# Mutating a minibinder against a polymerase nucleotidyl transferase domain

The target is a polymerase nucleotidyl transferase domain-containing protein from Spirochaetota.

Target sequence: MESANEIMNTILENKDRIKQYGVRKIGIFGSYARGEQNADSDVDLVAEFEDGAKNFDSYMELCFFLEEILHKKVDVLTPEGIDPLMKPGIEKETMYERL

Starting binder sequence: GEEDEEKIDRAYRKAKTRVQDIIEEVEKKSGGKPFSEEEKEEISSMFQQALSMFEEEVKEEIGDEEDKKEGEAKIESIARRADRFLFFR

Here is the predicted structure of the unmutated complex.
Amino acid sequence: MESANEIMNTILENKDRIKQYGVRKIGIFGSYARGEQNADSDVDLVAEFEDGAKNFDSYMELCFFLEEILHKKVDVLTPEGIDPLMKPGIEKETMYERL
Amino acid sequence: GEEDEEKIDRAYRKAKTRVQDIIEEVEKKSGGKPFSEEEKEEISSMFQQALSMFEEEVKEEIGDEEDKKEGEAKIESIARRADRFLFFR
Repeated sequence: MESANEIMNTILENKDRIKQYGVRKIGIFGSYARGEQNADSDVDLVAEFEDGAKNFDSYMELCFFLEEILHKKVDVLTPEGIDPLMKPGIEKETMYERL
Repeated sequence: GEEDEEKIDRAYRKAKTRVQDIIEEVEKKSGGKPFSEEEKEEISSMFQQALSMFEEEVKEEIGDEEDKKEGEAKIESIARRADRFLFFR
């Protein structure tokens, strides 16, 4: 099973394309970040967009691209879309990389 | 074949545009405030309702069963992505 570090390495290998969608920082949270993933686990990601760059079109393309390169289902959240009650827990476990 | 792919792509783009219009209206009304659980259910229902006409378009225009299933799944994915784009799902 892939680790969170292996997932992040694949993301970083494709950072030029991911930056084209307007993403400046990406993080892994959830089962992958806790080392609790199995073969069927979705990859939980937080994508931080450049100011003014987020729109539904680029968000959709980002999601499809990430699934293509990772060969796994992904759930992509944005910081402003995270429930305030959940946000501290997510931030505590998230492994971030700047693009 | 290729004609079916073009029909699916056209339906997908129309569906995405319709959902994008809904997202813009909802975000404008919310003024950036979090949505209640009832509001999330209403908005998700709006996405599903909007997408159903494009799913029917695929059912009626695409003859190949594998292409039809692929097109319906592609359009259906729009609602899931819209929910995550607006909400923490």

All structures and outcomes here come from computed models of the complex and their scores, not from measurements.

## Round 1: I78V

The binder's I78, in helix 3, rests against the target's F56 and M60. What happens with the smaller valine?

The variant finishes about level in the prediction, so the starting design remains the running best. V78 still reaches target F56 but not M60, suggesting that this M60 contact matters little.

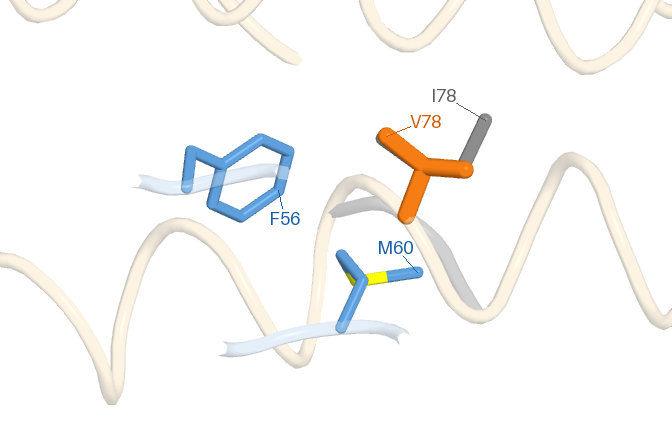
I78V beside target F56 and M60, with the old side chain gray, the new one orange and target residues blue. In every panel, a dashed line is a polar contact in that particular model; only those that persist from model to model count as bonds in the text.

## Round 2: R81F

The binder's R81, in helix 3, lies against target M60 and C63, forms a salt bridge with E67 and hydrogen-bonds to the backbone of V74. How does phenylalanine compare?

It comes out ahead in the prediction, and R81F enters the running best. The polar bonds go, but the ring packs against target M60, C63, F64 and E67, while binder K74 gains contact with target F64. This largely nonpolar patch probably suits an aromatic ring better than a flexible, charged side chain.

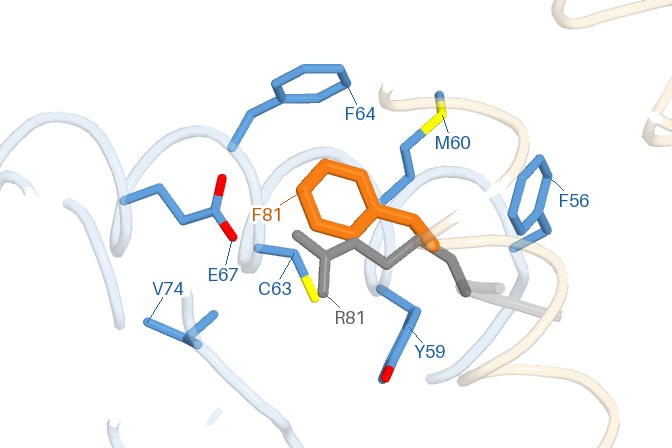
R81F among target M60, C63, F64, E67 and V74.

## Round 3: Y12Q/K16M/R84F/F85E

In binder helix 1, Y12 touches target M60 and F64, and K16 touches M60 and pairs with D57. In helix 3, R84 meets target Y59 and pairs with D75, while F85 covers target K54, N55, F56 and Y59. How does replacing them all fare?

The variant is far inferior by the score and is dropped. No reliable binding pose emerges. Removing salt bridges and putting a charge against aromatic residues could both hurt, but their effects cannot be separated.

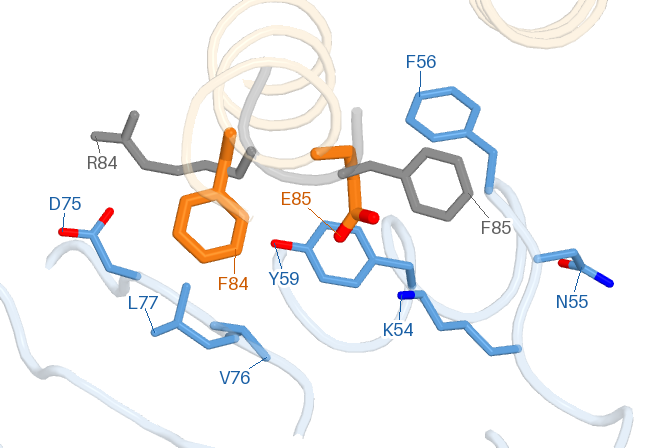
R84F and F85E, overlaid on the earlier pose, near target F56, Y59 and D75.

## Round 4: V19T/K74E/F81Y/A82L

The binder's V19 (helix 1) and A82 (helix 3) both touch target F56. Binder K74 leans on target F64, and binder F81 covers the patch around M60. What does this combination do?

It comes out far behind in the prediction, with no dependable placement on the target, and the running best stands. Added polarity at positions 19 and 81, reversed charge at 74 and extra bulk at 82 are all possible causes.

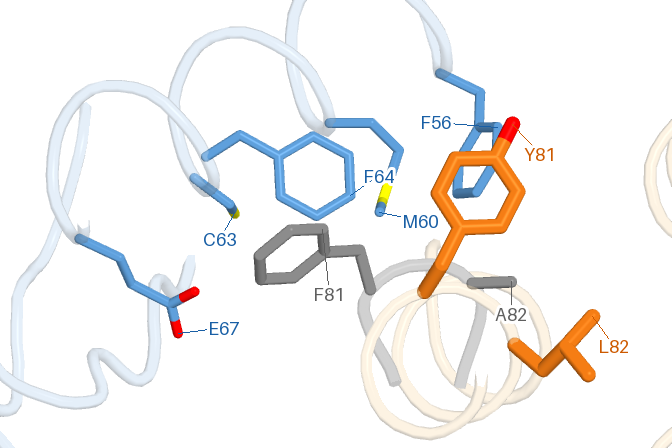
F81Y and A82L with target F56, M60, C63, F64 and E67.

## Round 5: V19L/Q20R/K74D/R80I

Binder V19 and Q20, in helix 1, contact target F56, and binder K74 contacts F64. Binder R80, in helix 3, pairs with target E67 but also lies against the like-charged K73. Where does this set land?

By the score it is far inferior, and it is discarded. The model cannot dock it with confidence. Losing R80's salt bridge and adding an aspartate toward an acidic target helix may contribute, though neither is tested alone.

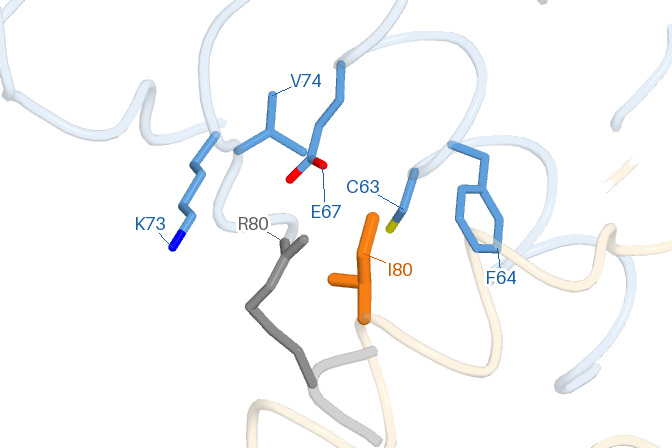
R80I, overlaid on the earlier pose, near target F64, E67 and K73.

## Round 6: S36T

The binder's S36 sits in a loop and has no lasting contact with the target. Does threonine make a difference?

The prediction is essentially a tie, leaving the running best unchanged. T36 also stays clear of the target, which probably explains the result. Binder Y12 loses contact with target M60, at no evident cost.

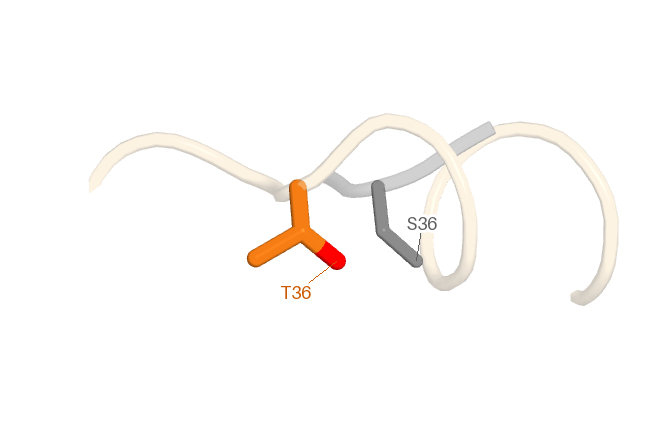
S36T, with no target residue close enough to be drawn.

## Round 7: F85I

The binder's F85 spreads its ring over target K54, N55, F56 and Y59. How does isoleucine, also hydrophobic, do here?

It comes out far behind in the prediction, so F85 stays. I85 keeps target F56 and Y59 but misses K54 and N55. Binder K16 gains contact with target F56, while binder Y12 loses M60 and A82 loses F56. Hydrophobicity alone seems insufficient, and the ring's reach and flat shape probably matter.

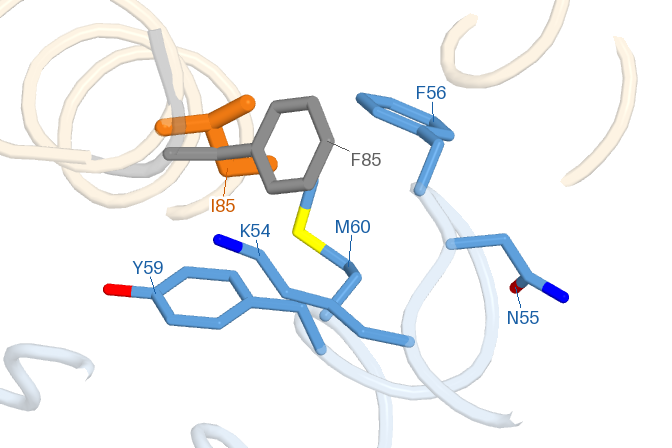
F85I against target K54, N55, F56 and Y59.

## Round 8: A82L

The binder's A82 sets its methyl group against target F56. What does leucine do on its own?

The design is far inferior by the score, with no trustworthy pose, and A82 is retained. Leucine probably crowds target F56 and keeps the surrounding binder residues from settling. This mutation alone could account for round 4, which therefore says little about its other mutations.

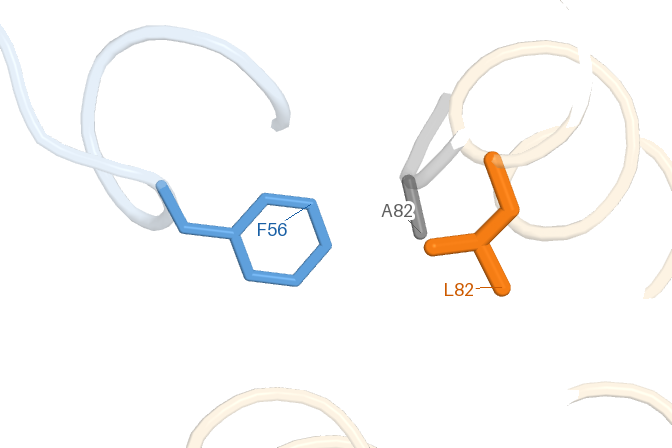
A82L, overlaid on the earlier pose, beside target F56.

## Round 9: I78W/F81L/A82Q/R84F

Along binder helix 3, I78 touches target M60, F81 covers the patch from M60 to E67, A82 meets F56, and R84 contacts Y59 and pairs with D75. What follows from reshaping this face?

The prediction puts the variant far behind, and none of it is kept. Its position on the target is uncertain. Glutamine may crowd position 82 as leucine seems to, but the bulky tryptophan and the removal of the D75 salt bridge could also matter.

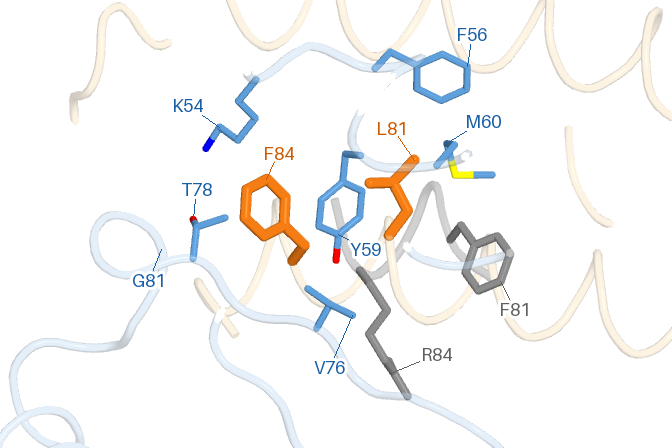
F81L and R84F near target F56, Y59, M60 and V76.

## Round 10: F81D

The binder's F81 lies across target M60, C63, F64 and E67. How does aspartate compare?

It is far inferior by the score and yields no convincing pose, so F81 remains. Aspartate is probably too short and polar to cover this patch, and its charge would repel target E67. The original arginine offered both a longer nonpolar stem and a complementary charge.

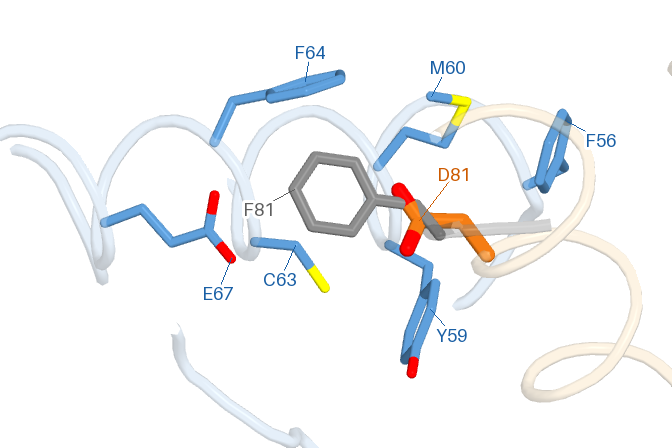
F81D facing target M60, C63, F64 and E67.

## Round 11: I23E/A82E/F85M/R89Q

Binder I23 (helix 1), A82 and F85 all contact target F56, with F85 also covering K54, N55 and Y59. Binder R89, in the terminal loop, only grazes target K54, E80 and G81. What is the effect of these substitutions?

The variant comes out far behind in the prediction and is set aside, its pose unresolved. Glutamates beside target F56 would be costly to bury, and methionine lacks F85's ring, but the blame cannot be apportioned.

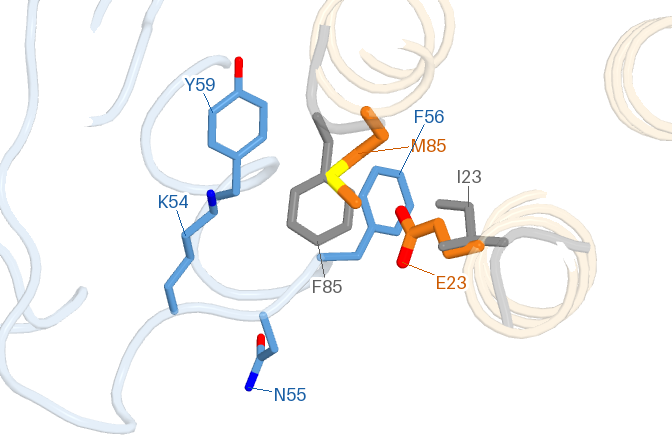
F85M and I23E, overlaid on the earlier pose, near target K54, N55, F56 and Y59.

## Round 12: E72V/F88N

The binder's E72, in helix 3, makes no consistent target contact. Its F88, in the terminal loop, just brushes target L77 and G81. How does this pair fare?

The pair is superior by the score, and both mutations join the running best. N88 packs against target L77 and makes a backbone-to-backbone hydrogen bond with G81. V72 stays off the target, and binder Y12 loses contact with target M60. The smaller asparagine may help the tail settle, although an indirect effect of V72 cannot be excluded.

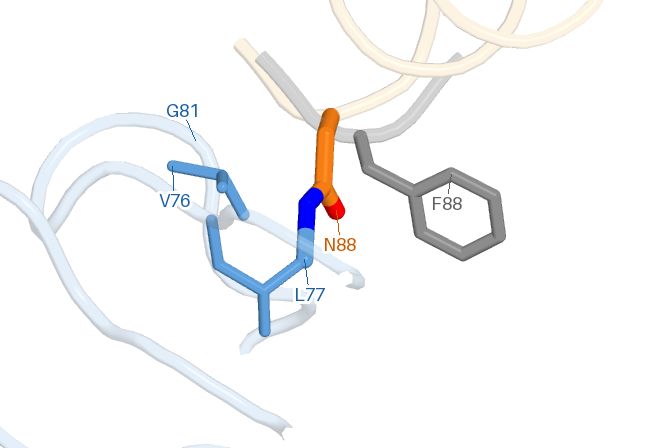
F88N beside target V76, L77 and G81.

## Round 13: I23M/F81L/F85N/R89L

Binder I23 touches target F56, while F81 and F85 cover the patches around target M60 and Y59. Binder R89 sits near the like-charged target K54. What does changing them together bring?

The result is far behind in the prediction, and the running best holds. M23 keeps target F56, L81 keeps M60, C63 and F64 but loses E67, and L89 has no stable contact. N85 touches target F56 and Y59 and hydrogen-bonds to F56's backbone, but misses K54 and N55.

Binder helix 1 also loosens: Y12 loses a hydrogen bond to target E61, K16 its salt bridge with D57, and Q20 its contact with F56. As round 7 suggests, giving up F85's ring may be much of the cost.

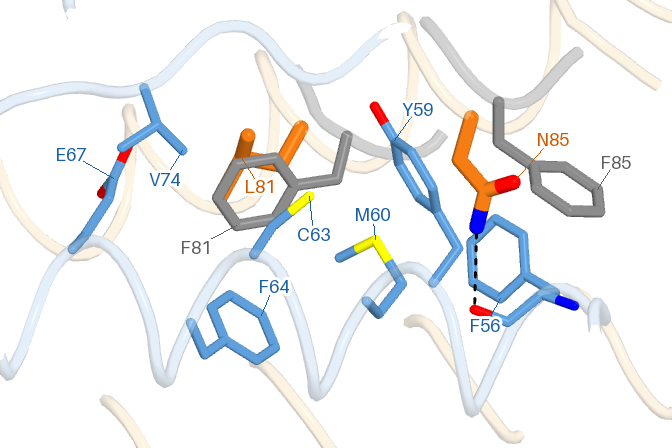
F81L and F85N with target F56, Y59, M60, C63, F64 and E67.

## Round 14: A11V/Q20R/I23V/E37K

The binder's Q20 and I23 both rest on target F56. Its A11 (helix 1) and E37 (helix 2) have no regular target contact. How does this combination compare?

It comes out ahead in the prediction and becomes the running best. R20 keeps target F56 and adds a salt bridge with D57, V23 still touches F56, and V11 and K37 stay off the target. Binder N88 gains packing against target G81, while binder I78 loses M60 and A82 loses its firm contact with F56.

The new salt bridge is a plausible reason, though it is not isolated. Q20R also appears in round 5, so a mutation in a losing group need not be harmful itself.

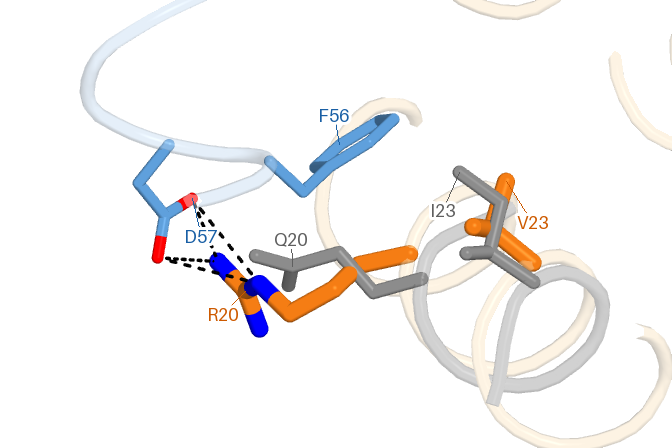
Q20R and I23V beside target F56 and D57.

## Round 15: A82N

The binder's A82 now only skims target F56 and M60. What does asparagine do here?

The variant is inferior by the score, so alanine stays. N82 makes the same faint contacts, and binder K16 loses its salt bridge with target D57. The local contacts do not explain the decline, though a larger, polar group may shift the fit slightly.

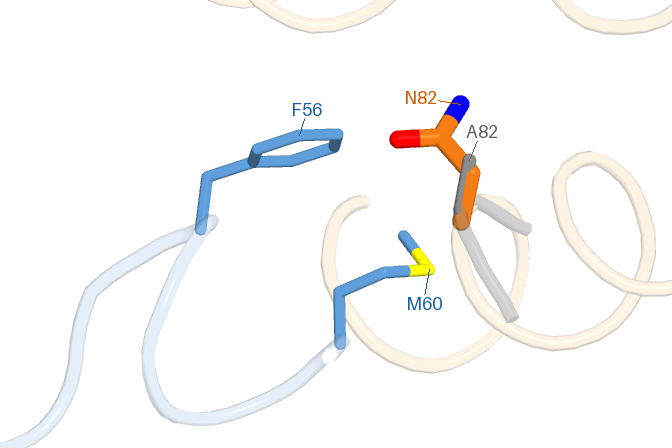
A82N near target F56 and M60.

## Round 16: K74A/F81Q/R84K/F85K

Binder K74 touches target F64, and binder R84 pairs with D75. Binder F81 and F85 still cover the patches around target M60 and Y59. Where do these mutations leave the design?

They leave it far behind in the prediction, without a credible pose, and are not kept. Replacing both rings with polar side chains is the likeliest cause, given rounds 7 and 10, though the other mutations may contribute.

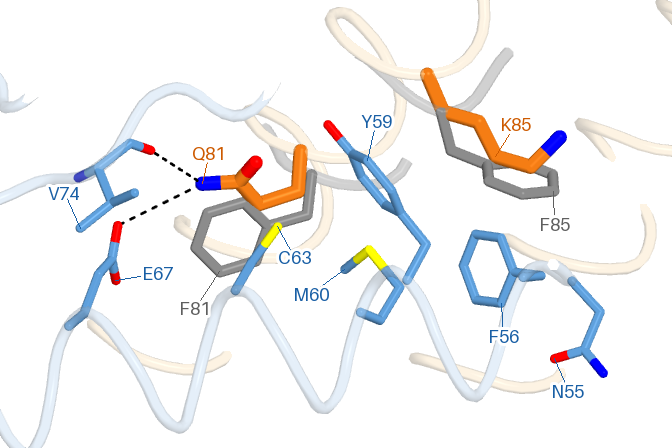
F81Q and F85K near target F56, Y59, M60, C63 and E67.

## The overall best design

The design from round 14 is the overall best, carrying A11V/Q20R/I23V/E37K/E72V/R81F/F88N. It comes out far ahead of the start in the prediction, and its interface is modelled with confidence.

Final binder sequence: GEEDEEKIDRVYRKAKTRVRDIVEEVEKKSGGKPFSKEEKEEISSMFQQALSMFEEEVKEEIGDEEDKKEGVAKIESIARFADRFLFNR

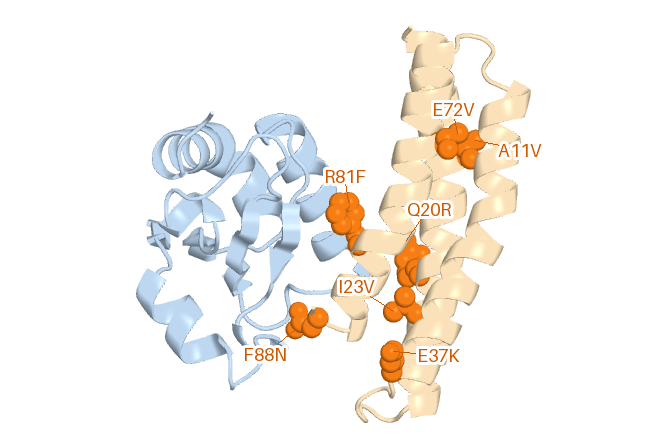
The whole final complex, with the target pale blue, the binder pale orange and side chains that differ from the start as orange spheres.

## What this target wants from a binder

The predictions favor phenylalanine at binder position 81, over target M60, C63, F64 and E67, and at position 85, over target K54, N55, F56 and Y59. They also favor a small alanine at 82. These positions have the firmest evidence, from single mutations.

In the best model, binder K16, V19, R20 and V23 surround target F56, while binder Y12, K74, S77 and I78 contact target F64. Positive side chains meet the acidic rim: binder K16 pairs with target D57 and E61, R20 with D57, R80 with E67 and R84 with D75. These pairs, like the asparagine at binder position 88, are supported only by contacts and grouped mutations.

The predictions tolerate valine at binder position 78 and threonine at 36. They argue against aspartate at 81, larger side chains at 82, and trading away the ring at 85, even for the hydrophobic isoleucine.